Researcher: The target is a NIPSNAP domain-containing protein from Sphingomonadales.

Target sequence: MIFLKAEIAINPGHLEAMLELLETRIFPIMETKGRWRLVGCFVQRTGRLNTIVDLWEMDDYADFAATYAAFREQPDYPEIRVLLDTYVETETLTFMEARGGLIARRENDLWT

Starting nanobody: QLQLVESGGGLVQAGGSLRLSCTASGFANVMGWFRQGPGKEREFVASINYSGGSINYADSVKGRFTISRDNAKNTLYLQMNSLKSEDTAVYYCAASQTWRRRGNPLPSDYDYWGKGTRVTVSS

The two are predicted to dock like this:
Amino acid sequence: MIFLKAEIAINPGHLEAMLELLETRIFPIMETKGRWRLVGCFVQRTGRLNTIVDLWEMDDYADFAATYAAFREQPDYPEIRVLLDTYVETETLTFMEARGGLIARRENDLWT
Amino acid sequence: QLQLVESGGGLVQAGGSLRLSCTASGFANVMGWFRQGPGKEREFVASINYSGGSINYADSVKGRFTISRDNAKNTLYLQMNSLKSEDTAVYYCAASQTWRRRGNPLPSDYDYWGKGTRVTVSS
């Protein structure tokens, strides 16, 4: 069990468009064509503004690679890539593991 | 933590070709090549992100060098053609977990560095 934090700085004026792209197209692809499980999507309110942080749970690095490949194989990937090139200023990807059992797995718990 | 190991350096005649490789011990979002010639500062050569959708070259190498990566092997390549004496340098592999729209052209954009491989171009 590993976690991916994607910290995505958005070009001025594109934050809402990027959030819509994530919610309506990218997140569904990652969860249905791959095996990533969205833990949460957050907008930074202090620190670097216009920055989205999504946190993903996945089984291992092979799951990361397979899901990413499935995303790139989607018929609409070329369009999504053009939109990402317009919206995104920087992207930082950090793999993490749970420690001390604090959030190792919350069975049947949802973020609602 | 992330370790980078370069290989493929050597002596080559001007106009010749050489291929450098760099194997990473794990995931890197951006990988790139820098070089440092005798008495010079380390300079950007090329970079490529994980998807391959963002590739950047220094003007001095455009059309002669080709960067690529094999994500299944965590390996970065630099194909160097039409080599000139000015290409003589120690070539360094570098990596970052941060991709930038401008292509990561600064040494400060990279957190992980290899020990380098020497390329000597003779006339």

Modeller: All structures and binding outcomes here are computed predictions, not measurements.

Researcher: Numbering each chain sequentially, what does changing the nanobody's Arg100 to Val do?

Modeller: Predicted binding is much weaker. Arg100 rests against the target's strand residue Thr90, and with Val no reliable complex emerges. A short, branched side chain may fit poorly here.

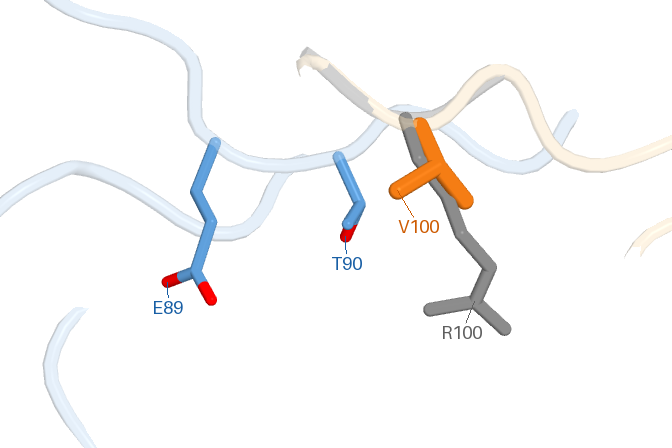
Arg100 to Val near target Glu89 and Thr90, with the old side chain gray, the new one orange and target residues blue. Each close-up shows one of several predicted models, with close polar atoms joined by dashes; a bond that most other predictions lack is treated as absent in the text.

Researcher: What about Phe27 to Leu, Asn29 to Phe and Ser51 to Tyr?

Modeller: Computed binding goes down sharply. Leu27 trades target Leu93 for Tyr61, Phe29 loses the hydrogen bond to the target's Glu91 backbone, and Tyr51 adds packing against target Arg72. No single change can be blamed.

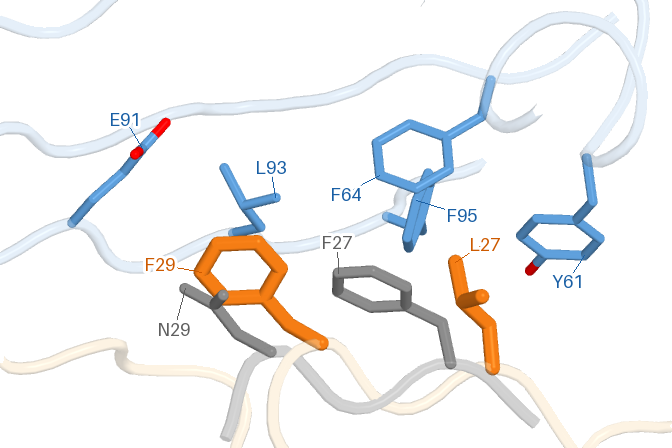
Phe27 to Leu and Asn29 to Phe, with target Tyr61, Phe64, Glu91, Leu93 and Phe95.

Researcher: And Asn29 to Trp?

Modeller: Predicted binding is improved, and this variant becomes the parent, the base for further changes. Trp keeps Asn's contacts with target Leu93 and the Glu91 backbone, and adds packing against Tyr68 and Glu91. Its large ring probably helps by spanning helix and strand while still offering a hydrogen bond donor.

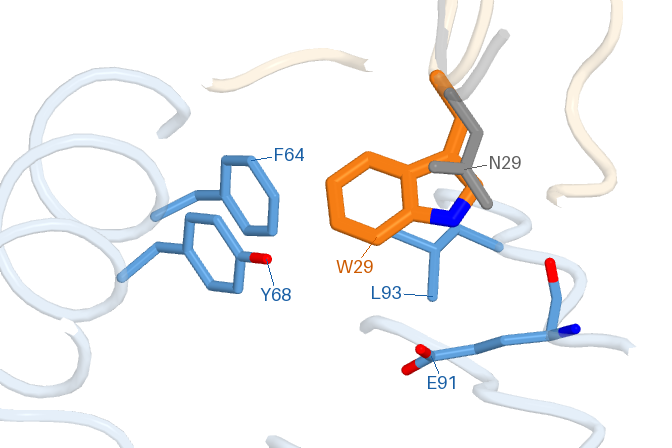
Asn29 to Trp, with target Phe64, Tyr68, Glu91 and Leu93.

Researcher: How do Phe27 to Glu, Ser51 to Gly and Arg100 to Tyr fare?

Modeller: They are expected to reduce affinity greatly. The parent's Phe27 lies against target Phe64 and Phe95, and its Ser51 bonds to target Arg72, but the variant cannot be placed reliably. A charge in that aromatic patch is one possible cause.

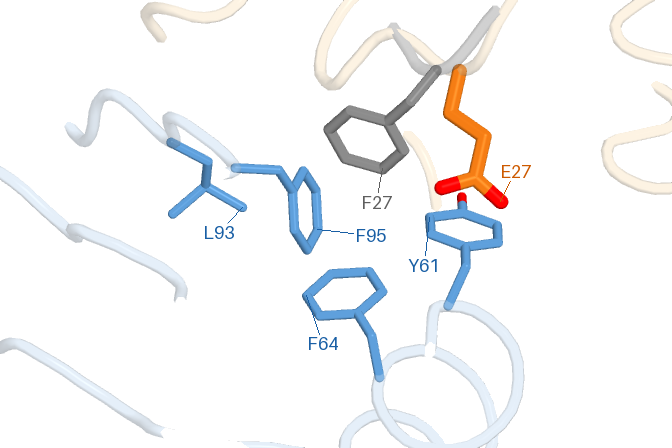
Phe27 to Glu, overlaid on the parent's pose, with target Tyr61, Phe64, Leu93 and Phe95.

Researcher: What does Ser51 to Thr do?

Modeller: Predicted binding is far weaker. Thr touches target Tyr68 and bonds to Arg72 through its backbone, where Ser used its side chain. These modest shifts don't explain so large a drop.

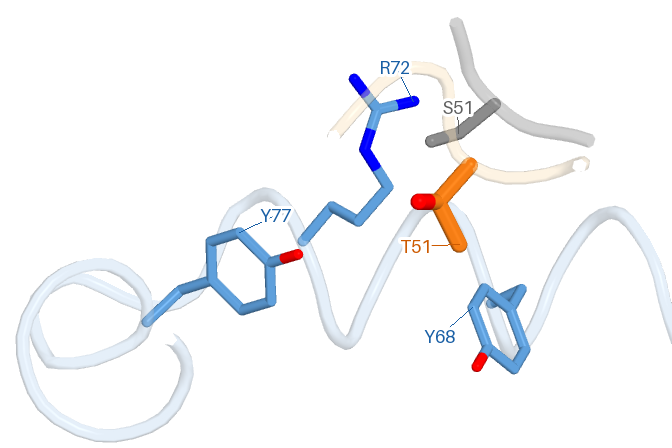
Ser51 to Thr, with target Tyr68, Arg72 and Tyr77.

Researcher: And Phe27 to Pro?

Modeller: Computed binding goes up, so Pro27 joins Trp29 in the parent. Pro keeps contact with target Phe64 and Phe95 and adds Tyr61, although binder Trp29 loses its hydrogen bond. The compact ring may suit this aromatic patch and stiffen the loop.

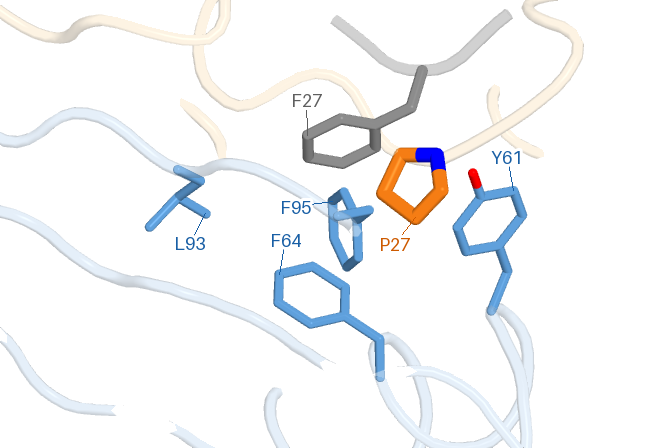
Phe27 to Pro, with target Tyr61, Phe64, Leu93 and Phe95.

Researcher: What about Tyr50 to Phe, Trp99 to Glu and Arg101 to Tyr?

Modeller: Predicted binding is greatly reduced. Phe50 adds target Ala65, and Glu99 gives up target Val88 for a salt bridge with Arg81. Tyr101 meets target Arg81, Leu84, Val88 and Glu91 but loses the bond to Asp85's backbone. The individual effects can't be separated.

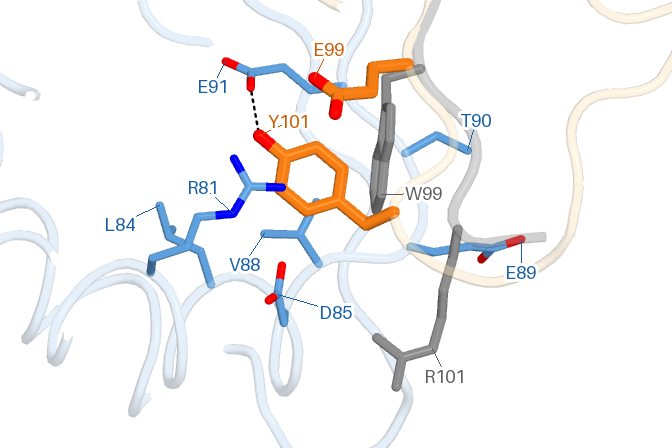
Arg101 to Tyr and Trp99 to Glu, with target Arg81, Leu84, Asp85, Val88 and Glu91.

Researcher: And Trp99 to Leu alone?

Modeller: Computed binding goes down steeply. The backbone pairing with target Glu91 survives, but contact with Val88 is lost, suggesting that Trp's broad ring contributes something Leu cannot.

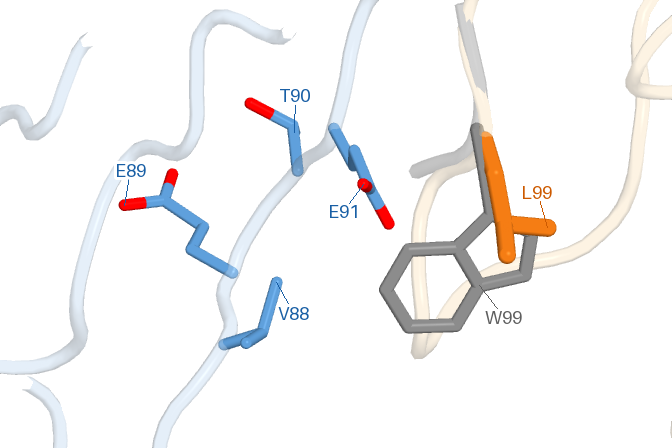
Trp99 to Leu, with target Val88, Glu89, Thr90 and Glu91.

Researcher: How does Pro27 to Leu fare?

Modeller: It is expected to reduce affinity substantially. Leu touches target Phe64 and Phe95 but loses Tyr61. Being hydrophobic seems insufficient here, and proline's shape or rigidity probably matters.

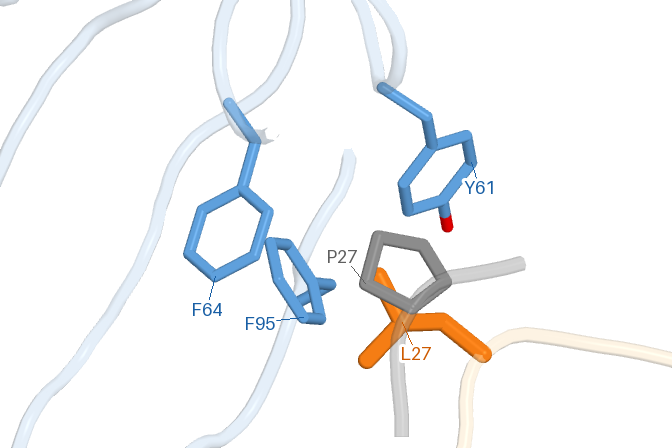
Pro27 to Leu, with target Tyr61, Phe64 and Phe95.

Researcher: What about Pro27 to Phe, Trp29 to Asn and Arg101 to Lys?

Modeller: Predicted binding is weaker. Phe27 trades target Tyr61 for Leu93, and Asn29 no longer packs against target Phe64, Tyr68 or Glu91. Lys101 keeps Arg's hydrogen bonds, so undoing both earlier gains is the likelier cause, though Lys isn't tested alone.

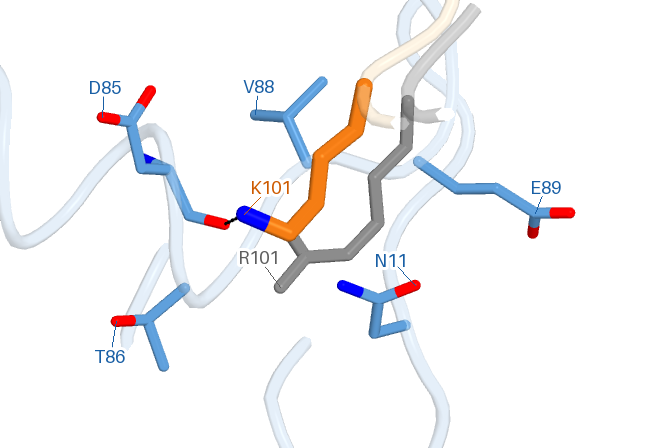
Arg101 to Lys, with target Asp85, Val88 and Glu89.

Researcher: And Tyr50 to Phe, Ser51 to Gly and Arg101 to Leu?

Modeller: Computed binding goes far down. In the parent, these positions engage target Phe64, Tyr68, Arg72, Asp85 and Glu89. The variant has no dependable pose to show which contacts suffer.

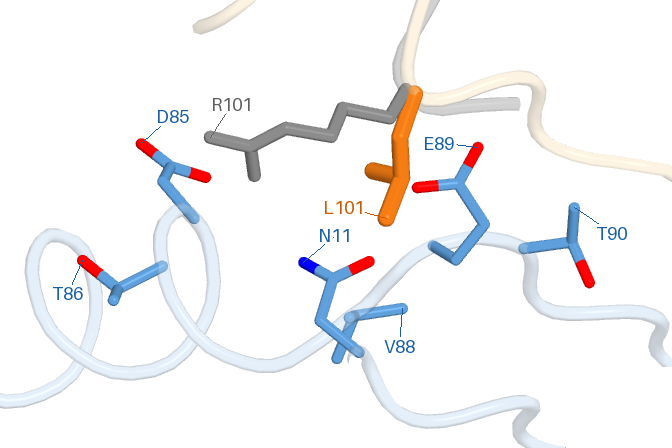
Arg101 to Leu, overlaid on the parent's pose, with target Asp85, Val88 and Glu89.

Researcher: What does Tyr50 to Arg do?

Modeller: Predicted binding is much weaker, with no convincing complex. Tyr50 sits against the target's helix residues Phe64 and Tyr68, which probably suit a ring better than a flexible, charged chain.

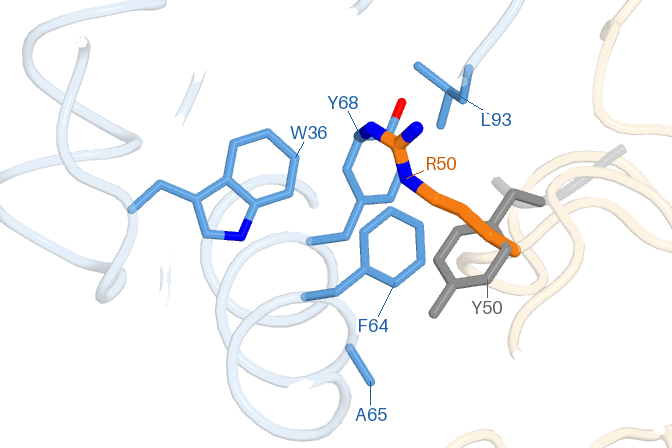
Tyr50 to Arg, with target Phe64, Ala65 and Tyr68.

Researcher: And Tyr50 to Gln?

Modeller: This too is expected to reduce affinity greatly, and the pose is uncertain. Gln is neutral, which points to lost aromatic packing against target Phe64 and Tyr68 as the shared problem.

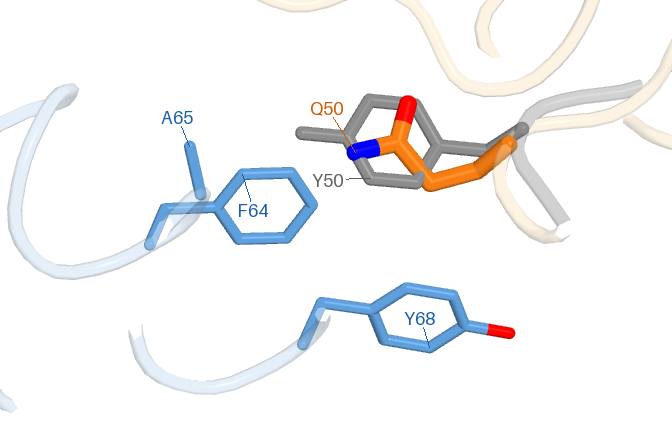
Tyr50 to Gln, with target Phe64, Ala65 and Tyr68.

Researcher: How about Arg101 to Ser?

Modeller: Predicted binding is essentially unchanged, and the parent keeps Arg. Ser loses the bond to target Asp85, but retains the backbone pairing with Glu89 and adds a side-chain bond to that backbone. The pairing may matter more than a long, charged side chain.

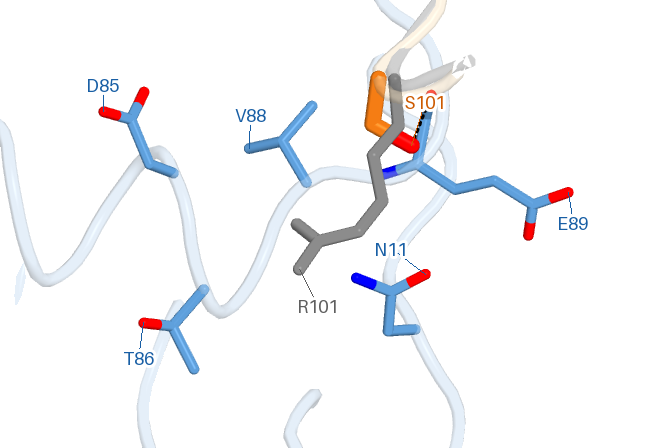
Arg101 to Ser, with target Asp85, Val88 and Glu89.

Researcher: What about Ser51 to Asp, Gln97 to Met and Asp109 to Gln?

Modeller: Predicted binding is stronger, and all three enter the parent. Asp51 adds a hydrogen bond to target Tyr77 and a salt bridge with Arg81, which binder Ser54 now also contacts. Met97 keeps its backbone pairing with target Leu93 and adds packing against Leu93 and Phe95. Binder position 109 has no lasting contact before or after. Charge pairing and hydrophobic packing could both help, but neither is isolated.

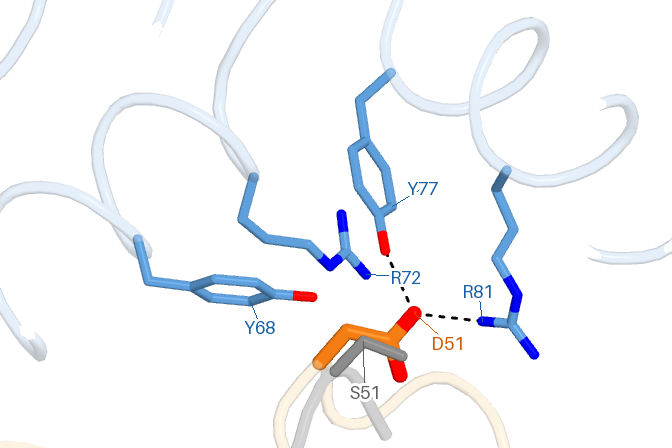
Ser51 to Asp, with target Tyr68, Arg72, Tyr77 and Arg81.

Researcher: And Pro27 to Ala, Tyr50 to Phe and Arg101 to Asn?

Modeller: Computed binding goes down heavily. Ala27 loses target Tyr61 and Phe95, Phe50 adds target Ala65, and Asn101 lacks the salt bridge that Arg makes with target Asp85 in this parent. Any of the changes could contribute.

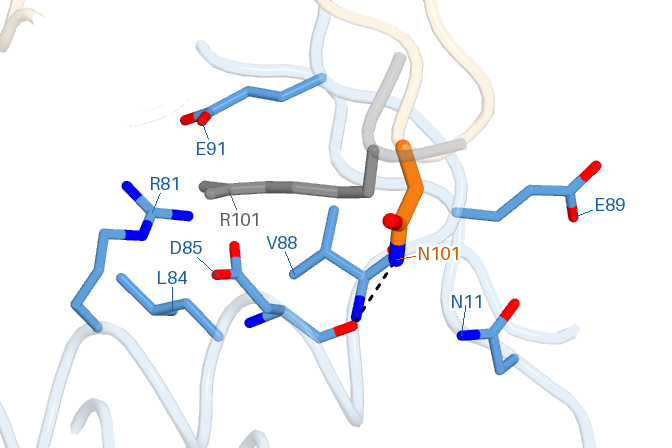
Arg101 to Asn, with target Arg81, Leu84, Asp85, Val88 and Glu89.

Researcher: What does Tyr50 to Glu do?

Modeller: Predicted binding is sharply reduced. Glu gains a salt bridge with target Arg72 but loses Phe64, while binder Trp29 loses its hold on target Glu91. The charge pair apparently cannot replace aromatic packing.

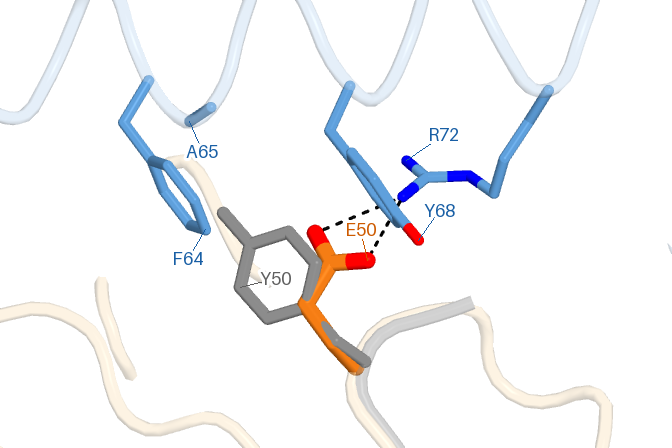
Tyr50 to Glu, with target Phe64, Ala65, Tyr68 and Arg72.

Researcher: Which design is best overall?

Modeller: The one carrying Phe27 to Pro, Asn29 to Trp, Ser51 to Asp, Gln97 to Met and Asp109 to Gln. Its predicted binding is far stronger than the starting nanobody's, and its interface is modelled with confidence.

Final sequence: QLQLVESGGGLVQAGGSLRLSCTASGPAWVMGWFRQGPGKEREFVASINYDGGSINYADSVKGRFTISRDNAKNTLYLQMNSLKSEDTAVYYCAASMTWRRRGNPLPSQYDYWGKGTRVTVSS

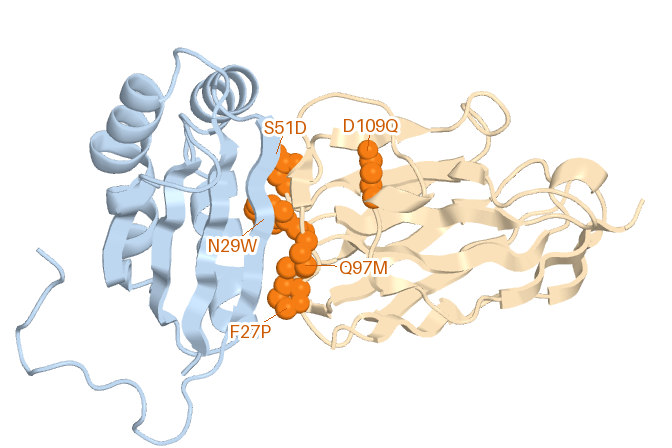
The final complex, with the target pale blue, the binder pale orange and side chains that differ from the start as orange spheres.

Researcher: What does this target want from a binder?

Modeller: The predictions favor rings against its aromatic surface: binder Pro27 on target Tyr61, Phe64 and Phe95, binder Trp29 between helix and strand, and binder Tyr50 on target Phe64 and Tyr68. They also favor backbone pairing from binder positions 97, 99 and 101 to target Leu93, Glu91 and Glu89. An acidic Asp51 facing target Arg81 and a hydrophobic Met97 beside target Phe95 are favored as a set with Gln109. Position 101 tolerates Ser, at least before that set is added.

In the binder, the predictions argue against Leu at 27 or 99, Thr at 51, Val at 100, and Arg, Gln or Glu at 50. Phe50 appears only in losing combinations, so its own effect is unknown. Above all, they favor keeping the ring packing, even where a replacement offers a salt bridge.